# Editing a minibinder against a HEPN domain-containing protein

The target is a HEPN domain-containing protein from Methanocaldococcaceae.

Target sequence: MGFKCEEFKEIADNLPNFKSLPNEGRYRAAIGRYYYYTFLTVRDMIYRVDKREDIEKYYSSGLIHSFIRIYLNKFSKNIGSDELNIASMLLSKLHFLRKLADYNTNEKITYKHVLRAKRYSQSIIEILNNLEYNGVVGFETILKHLKEHGKEEGDEYKYFPRV

Starting binder sequence: QKKRKKSFLEPLFKDAIEDLAWLQPLRRNNPGGDDEIVEAFQIDLSLLQFLLSYNPSFFSFFSLFSLLDDFDDDDDDDDQ

The two are predicted to dock like this:
Amino acid sequence: MGFKCEEFKEIADNLPNFKSLPNEGRYRAAIGRYYYYTFLTVRDMIYRVDKREDIEKYYSSGLIHSFIRIYLNKFSKNIGSDELNIASMLLSKLHFLRKLADYNTNEKITYKHVLRAKRYSQSIIEILNNLEYNGVVGFETILKHLKEHGKEEGDEYKYFPRV
Amino acid sequence: QKKRKKSFLEPLFKDAIEDLAWLQPLRRNNPGGDDEIVEAFQIDLSLLQFLLSYNPSFFSFFSLFSLLDDFDDDDDDDDQ
Repeated sequence: MGFKCEEFKEIADNLPNFKSLPNEGRYRAAIGRYYYYTFLTVRDMIYRVDKREDIEKYYSSGLIHSFIRIYLNKFSKNIGSDELNIASMLLSKLHFLRKLADYNTNEKITYKHVLRAKRYSQSIIEILNNLEYNGVVGFETILKHLKEHGKEEGDEYKYFPRV
Repeated sequence: QKKRKKSFLEPLFKDAIEDLAWLQPLRRNNPGGDDEIVEAFQIDLSLLQFLLSYNPSFFSFFSLFSLLDDFDDDDDDDDQ
């Protein structure tokens, strides 16, 4: 198995306090690591279960970033989950912070922005891990459950969002 | 009940309010030229609207009707 994206979270948690480096550079880098930790975690939860050929093109392209946000949003509607909709919106906010940190040199990025990115990352992961649908807990587990249920009905992706 | 509810939602609500205050001057200073700032602002509005409909008790954290009315109209000097 390859790189563990939890290393990005560890870097993000510690980099803002690494005083030998420039302050704002540390903050900008930490925000980026919180985003990619969260993004890769969510991507992998989806990809381990949803193997539809229609979506394989997204996993190897820059479109994967928008795809997973849209996926969470559409899936929230499929299962009627307000919490999953919140996770989708927080991921969009975190993505915005990453773009700001990476590309916007006109705005000052402070430790407050790092704490915001950390809270968004933690909230997204917590929502997904505690998500409940019909007695099943955990976003990836719910996906596996729905895939099995669809398979019993002759279409394993029957309950998955159209992409 | 509300005891197992979403204690994480309150910080998110406060974050969204702060974001609107932060993003409003950023949006004015980049009119039409930065779609990402406009998108971020719209996400915060959507999040606030959603959280208020999800849990109306958030109204008590929010002197919000005067605050929400302030940021959308271009003409604040139009009389109420």

All structures and binding effects here are computed predictions, not experimental measurements.

## D15Y and L26F

Q: Is the D15Y, L26F design expected to keep, gain or lose binding?

A: It is likely to lose binding. In the binder's first helix, D15 forms salt bridges with target R116 and R119, while L26 rests against target E107. The edited binder cannot be placed reliably, so its contacts are unknown. Lost charge pairing or crowding by either ring could be responsible. The starting binder remains the parent sequence.

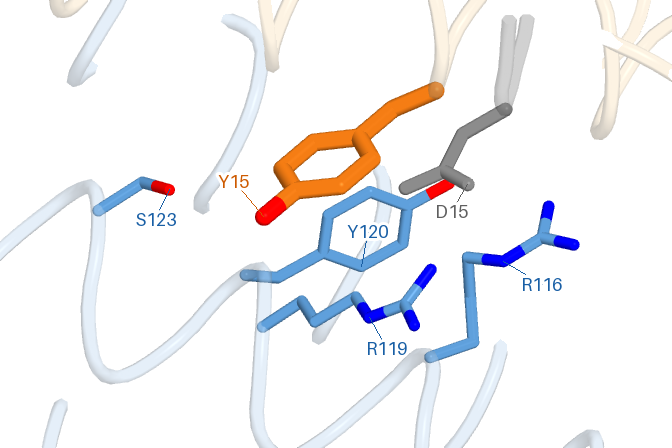
D15Y near target R116, R119, Y120 and S123, with the old side chain gray, the new one orange and target residues blue. Each close-up shows one of several predicted models, with close polar atoms joined by dashes; a bond that most other predictions lack is treated as absent in the text.

## E18W and F50L

Q: Do E18W and F50L improve predicted binding, or are they a liability?

A: Neither; the pair is neutral and is not kept. Binder E18 trades salt bridges with target K112 and R116 for tryptophan contact with the same residues, which may compensate. In the second helix, the smaller L50 still touches target D82 and I86 but leaves M89, which binder I43 now reaches.

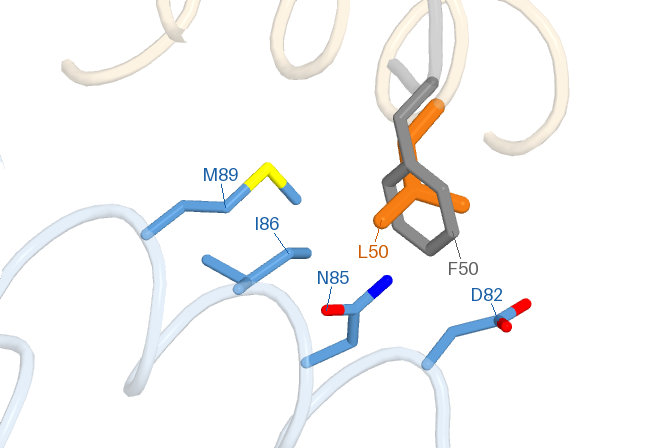
F50L beside target D82, N85, I86 and M89.

## E36D and D44T

Q: What would you expect if E36D and D44T were applied?

A: Expect much stronger binding in the model. Both edits lie in the binder's second helix. The shorter D36 keeps the salt bridge to target K99 and adds contact with F96. T44 replaces a salt bridge to target K93 with a hydrogen bond, while binder I43 gains contact with target M89, and binder L47 with K93. The helix may sit more snugly, though neither edit can be credited alone. This design becomes the parent sequence.

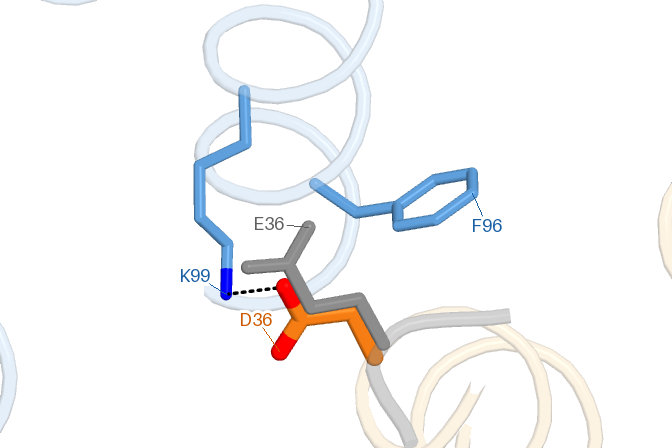
E36D beside target F96 and K99.

## K5R, L26M and N30Y

Q: In what direction, if any, would K5R, L26M and N30Y move predicted binding?

A: It stays about level. Binder R5 gains a salt bridge to target E83. However, M26 loses leucine's hydrophobic contacts with target F96 and L100, and Y30, in the following loop, gives up a hydrogen bond to target N104 and only grazes N106 and E107. Gains and losses may cancel, and the parent sequence stands.

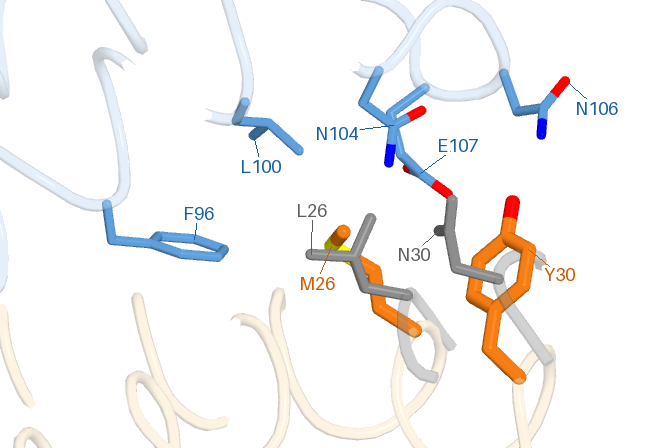
L26M and N30Y near target F96, L100, N104, N106 and E107.

## I43T, F50L and D78S

Q: What happens to computed binding if we go with I43T, F50L and D78S?

A: It improves, and all three edits carry forward. Binder T43 stays against target M89 and K93 but leaves S92. L50 covers the same target residues as phenylalanine, D82, N85, I86 and M89, so a ring seems unnecessary there. Position 78, in the binder's tail, has no lasting contact before or after. These contacts do not explain the gain.

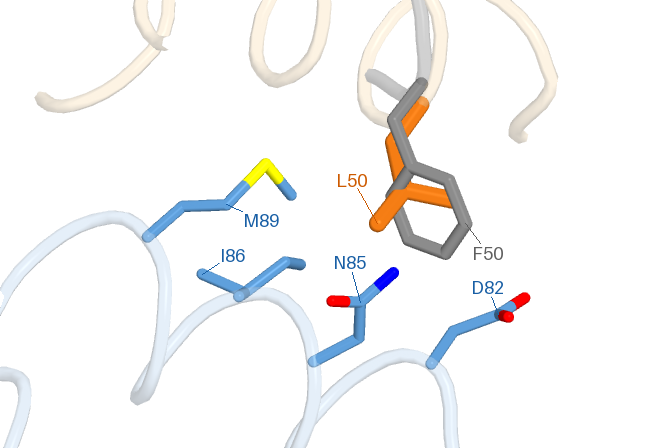
F50L with target D82, N85, I86 and M89.

## L12F and L47Q

Q: Would L12F and L47Q be a predicted gain or loss?

A: Neither one, so the parent sequence stays. Binder F12 keeps target L90 and exchanges Y120 for S123 and I127. The polar Q47 leaves target I86 but keeps M89 and hydrogen-bonds to K93. Elsewhere, binder K5 gains a salt bridge to target E83 while binder D15 loses its bridge to R116. The interface seems to rearrange without net benefit.

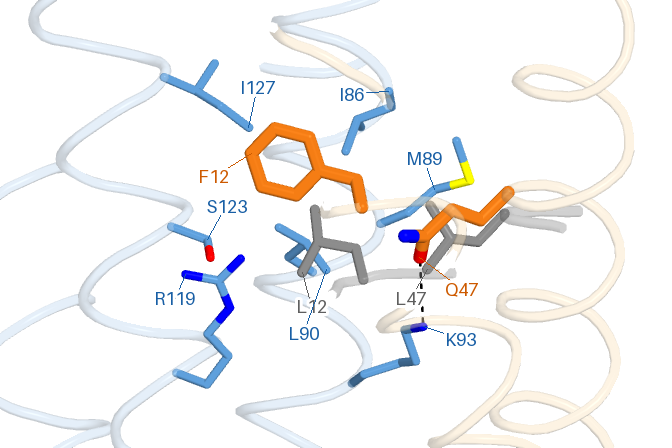
L12F and L47Q among target I86, M89, L90, K93, R119, S123 and I127.

## D15G and W22S

Q: Is the D15G, W22S design expected to keep, gain or lose binding?

A: It is likely to lose a great deal, and both edits are dropped. Binder W22 lies across target F96, L97, L100 and H113, whereas the small serine offers only a hydrogen bond to R116. G15 loses aspartate's contacts with target R116 and R119, and binder E18 loses its salt bridges too. Uncovering the hydrophobic patch is a plausible cause, but this design cannot separate that from the lost charge pairs.

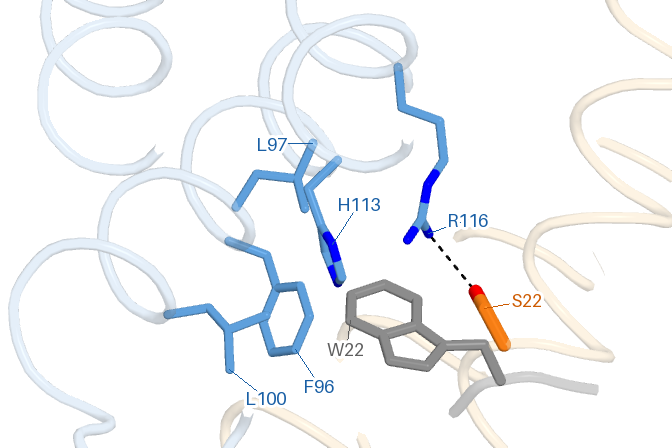
W22S near target F96, L97, L100, H113 and R116.

## S60D and D74E

Q: Do S60D and D74E improve modelled binding, or are they a liability?

A: Neither; they are neutral and are left behind. Binder position 60 is in the third helix and 74 is in the tail. Neither holds a contact with the target before or after, which probably explains why the edits matter so little.

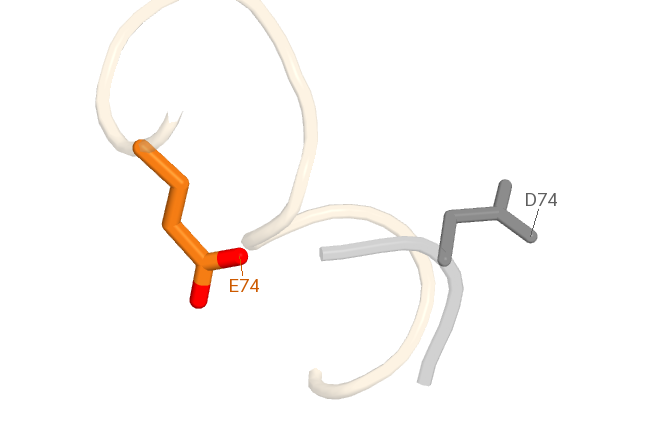
D74E, with the old binder laid onto the new pose and no target residue close enough to draw.

## F8N and D15H

Q: What would you expect if F8N and D15H were applied?

A: Expect weaker binding, probably. Binder N8 loses phenylalanine's hydrophobic contact with target I127. H15 still touches target R116 and R119 and keeps the backbone hydrogen bond to R116, but without a negative charge it forms no salt bridges. Binder E18 also loses its bridge to target K112. Either edit could account for the decline, and neither is kept.

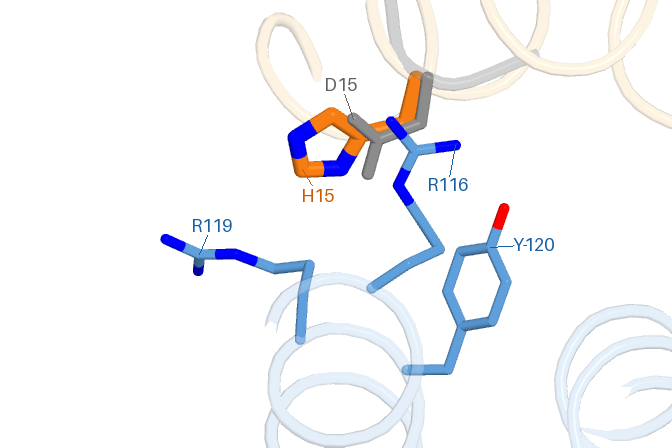
D15H beside target R116, R119 and Y120.

## N29R and Y54I

Q: In what direction, if any, would N29R and Y54I move predicted binding?

A: Upward, giving a new parent sequence. At the end of the binder's first helix, N29 only brushes target E107, while the longer, positive R29 forms a salt bridge with it. I54 keeps tyrosine's contact with target D82, and binder W22 gains a hydrogen bond to target H113. The new charge pair is a plausible contributor, although it is not tested alone.

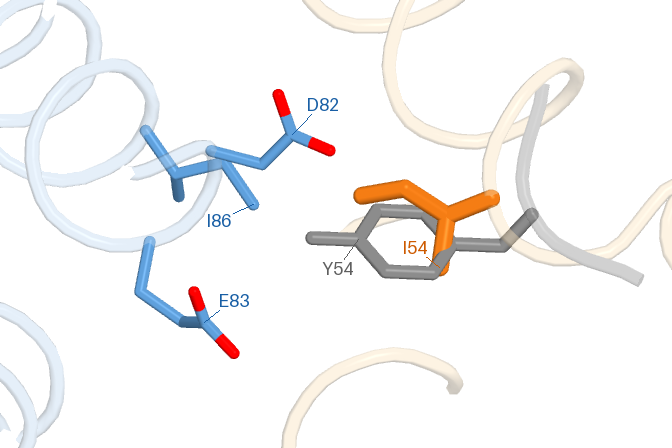
Y54I near target D82, E83 and I86.

## S7R, P11R and L12Y

Q: What happens to computed binding if we go with S7R, P11R and L12Y?

A: Nothing really; it is roughly unchanged, and the edits are set aside. Binder position 7 makes no lasting contact either way. R11 keeps proline's contact with target R119 and adds a hydrogen bond to S123 and a salt bridge to E126, but brings two positive charges together. Y12 leaves target L90 and R119 for I86 and I127, while binder F8 loses I127. These exchanges may offset one another.

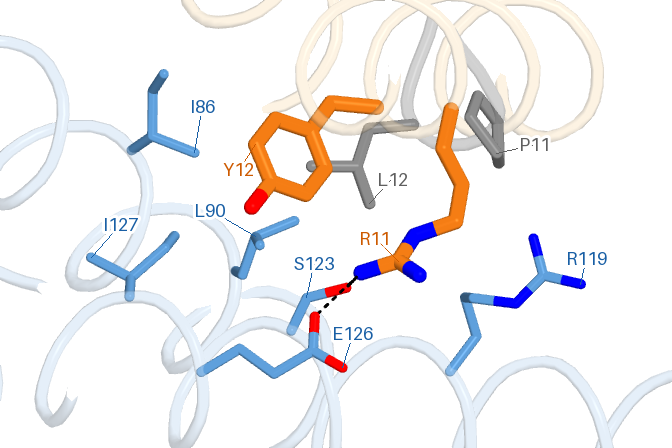
L12Y and P11R among target I86, L90, R119, S123, E126 and I127.

## R29F and D36L

Q: Would R29F and D36L be a predicted gain or loss?

A: A loss, so the parent sequence is unchanged. Binder F29 gives up the salt bridge to target E107 and finds no lasting replacement. L36 still touches target F96 and K99 but cannot pair with the lysine's charge. Binder W22 also loses its hydrogen bond to target H113. Together, the edits suggest that hydrophobic side chains are poor substitutes for these charge pairs.

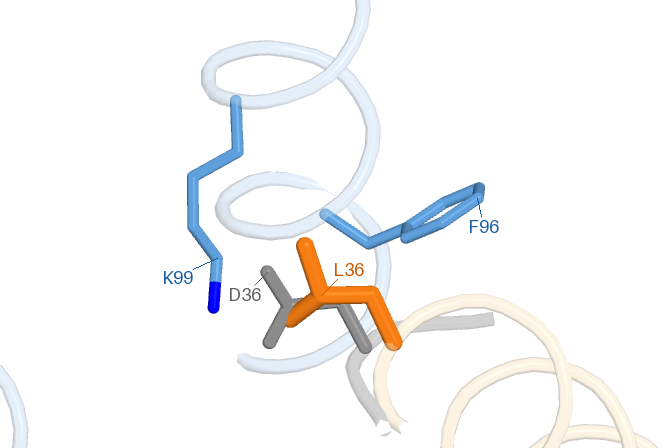
D36L beside target F96 and K99.

## P11R and F41I

Q: Is the P11R, F41I design expected to keep, gain or lose binding?

A: It is likely to gain binding, and both edits join the parent sequence. Binder R11 touches target R119, as proline does, now with like charges close together. Position 41, in the binder's second helix, has no lasting target contact in either form. The contacts offer no explanation. Removing a proline may steady the first helix, or I41 may suit the binder's fold.

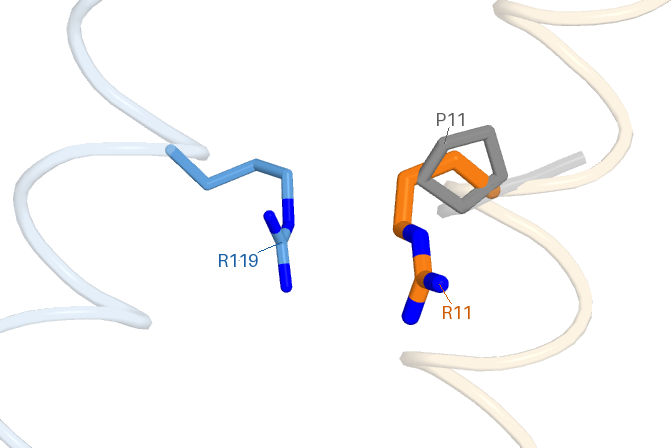
P11R beside target R119.

## N30Y and L68I

Q: Do N30Y and L68I improve predicted binding, or are they a liability?

A: Neither; they are neutral and are not adopted. Binder Y30 preserves asparagine's hydrogen bonds to target N104 and E107 and also leans against E107, with no evident benefit. Position 68, in the binder's third helix, stays out of steady contact with the target.

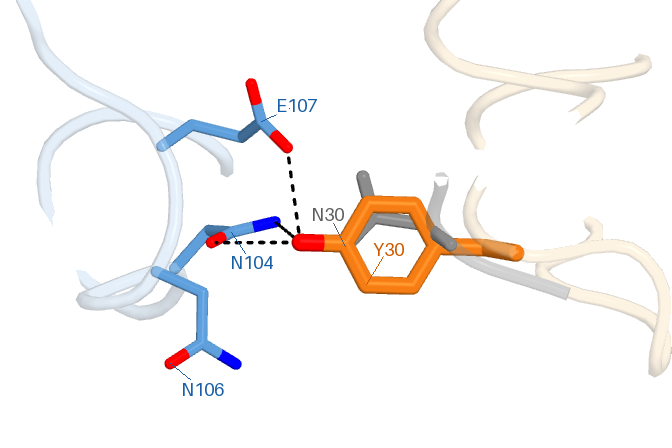
N30Y near target N104, N106 and E107.

## L26M and S66K

Q: What would you expect if L26M and S66K were applied?

A: Expect roughly unchanged binding, so the parent sequence holds. Binder M26 keeps target L100 and E107 but loses F96. A flexible hydrophobic side chain seems an adequate stand-in for leucine at this edge of the patch. Position 66, in the binder's third helix, makes no lasting contact as serine or lysine.

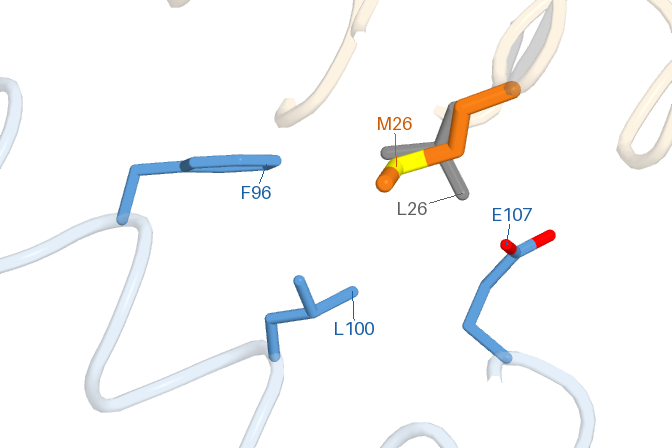
L26M beside target F96, L100 and E107.

## K5R and D15G

Q: In what direction, if any, would K5R and D15G move predicted binding?

A: It stays about where it is, and neither edit is kept. Binder R5 preserves lysine's salt bridge to target E83. G15 loses the bridges to target R116 and R119, and binder E18 loses its bridge to R116. However, binder D19 now pairs with R119 and binder W22 touches R116, which may compensate. D15 thus appears dispensable here, pointing to W22S as the likelier cause of the earlier large loss, although the parent sequences differ.

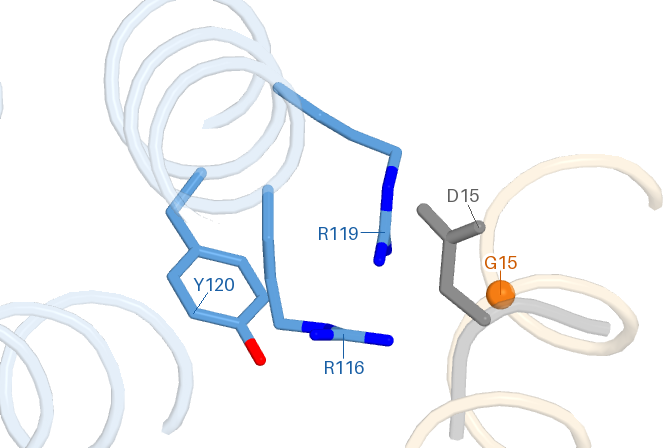
D15G near target R116, R119 and Y120.

## The resulting binder

The best design carries P11R, N29R, E36D, F41I, I43T, D44T, F50L, Y54I and D78S. It is predicted to bind far better than the starting binder, with a confidently modelled interface.

Final binder sequence: QKKRKKSFLERLFKDAIEDLAWLQPLRRRNPGGDDDIVEAIQTTLSLLQLLLSINPSFFSFFSLFSLLDDFDDDDDDSDQ

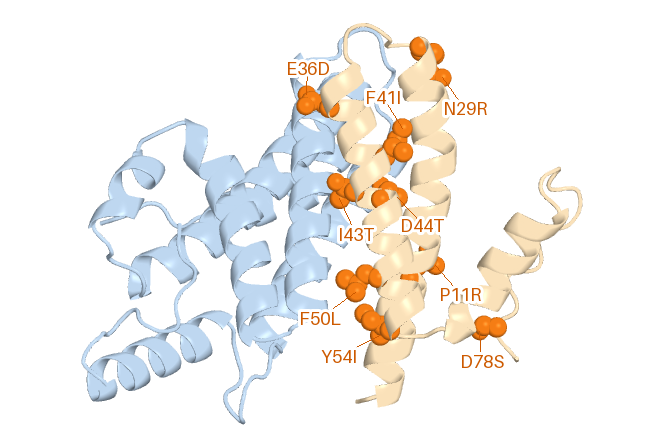
The whole final complex, with the target pale blue, the binder pale orange and side chains that differ from the start as orange spheres.

## What this target wants from a binder

The predictions favor a large aromatic at binder position 22, covering target F96, L97, L100 and H113, with L23, L26, I37 and A40 gathered around F96. Nonpolar binder F8 and L12 meet target I127 and L90. Along the second helix, moderate hydrophobic side chains at 47, 50 and 54 suit the surface around target D82, I86 and M89, while threonines at 43 and 44 fit beside K93.

They also favor complementary charges. Binder D36 pairs with target K99, R29 with E107, and K5 with E83. The acidic binder residues D15, E18 and D19 face target K93, R116 and R119, although not every bridge in this group seems essential.

The changes to avoid, each seen only in combination, are a small residue at 22, hydrophobic replacements at 29 and 36, a polar residue at 8 with histidine at 15, and aromatics at both 15 and 26. The edits tried in the third helix bring no predicted benefit.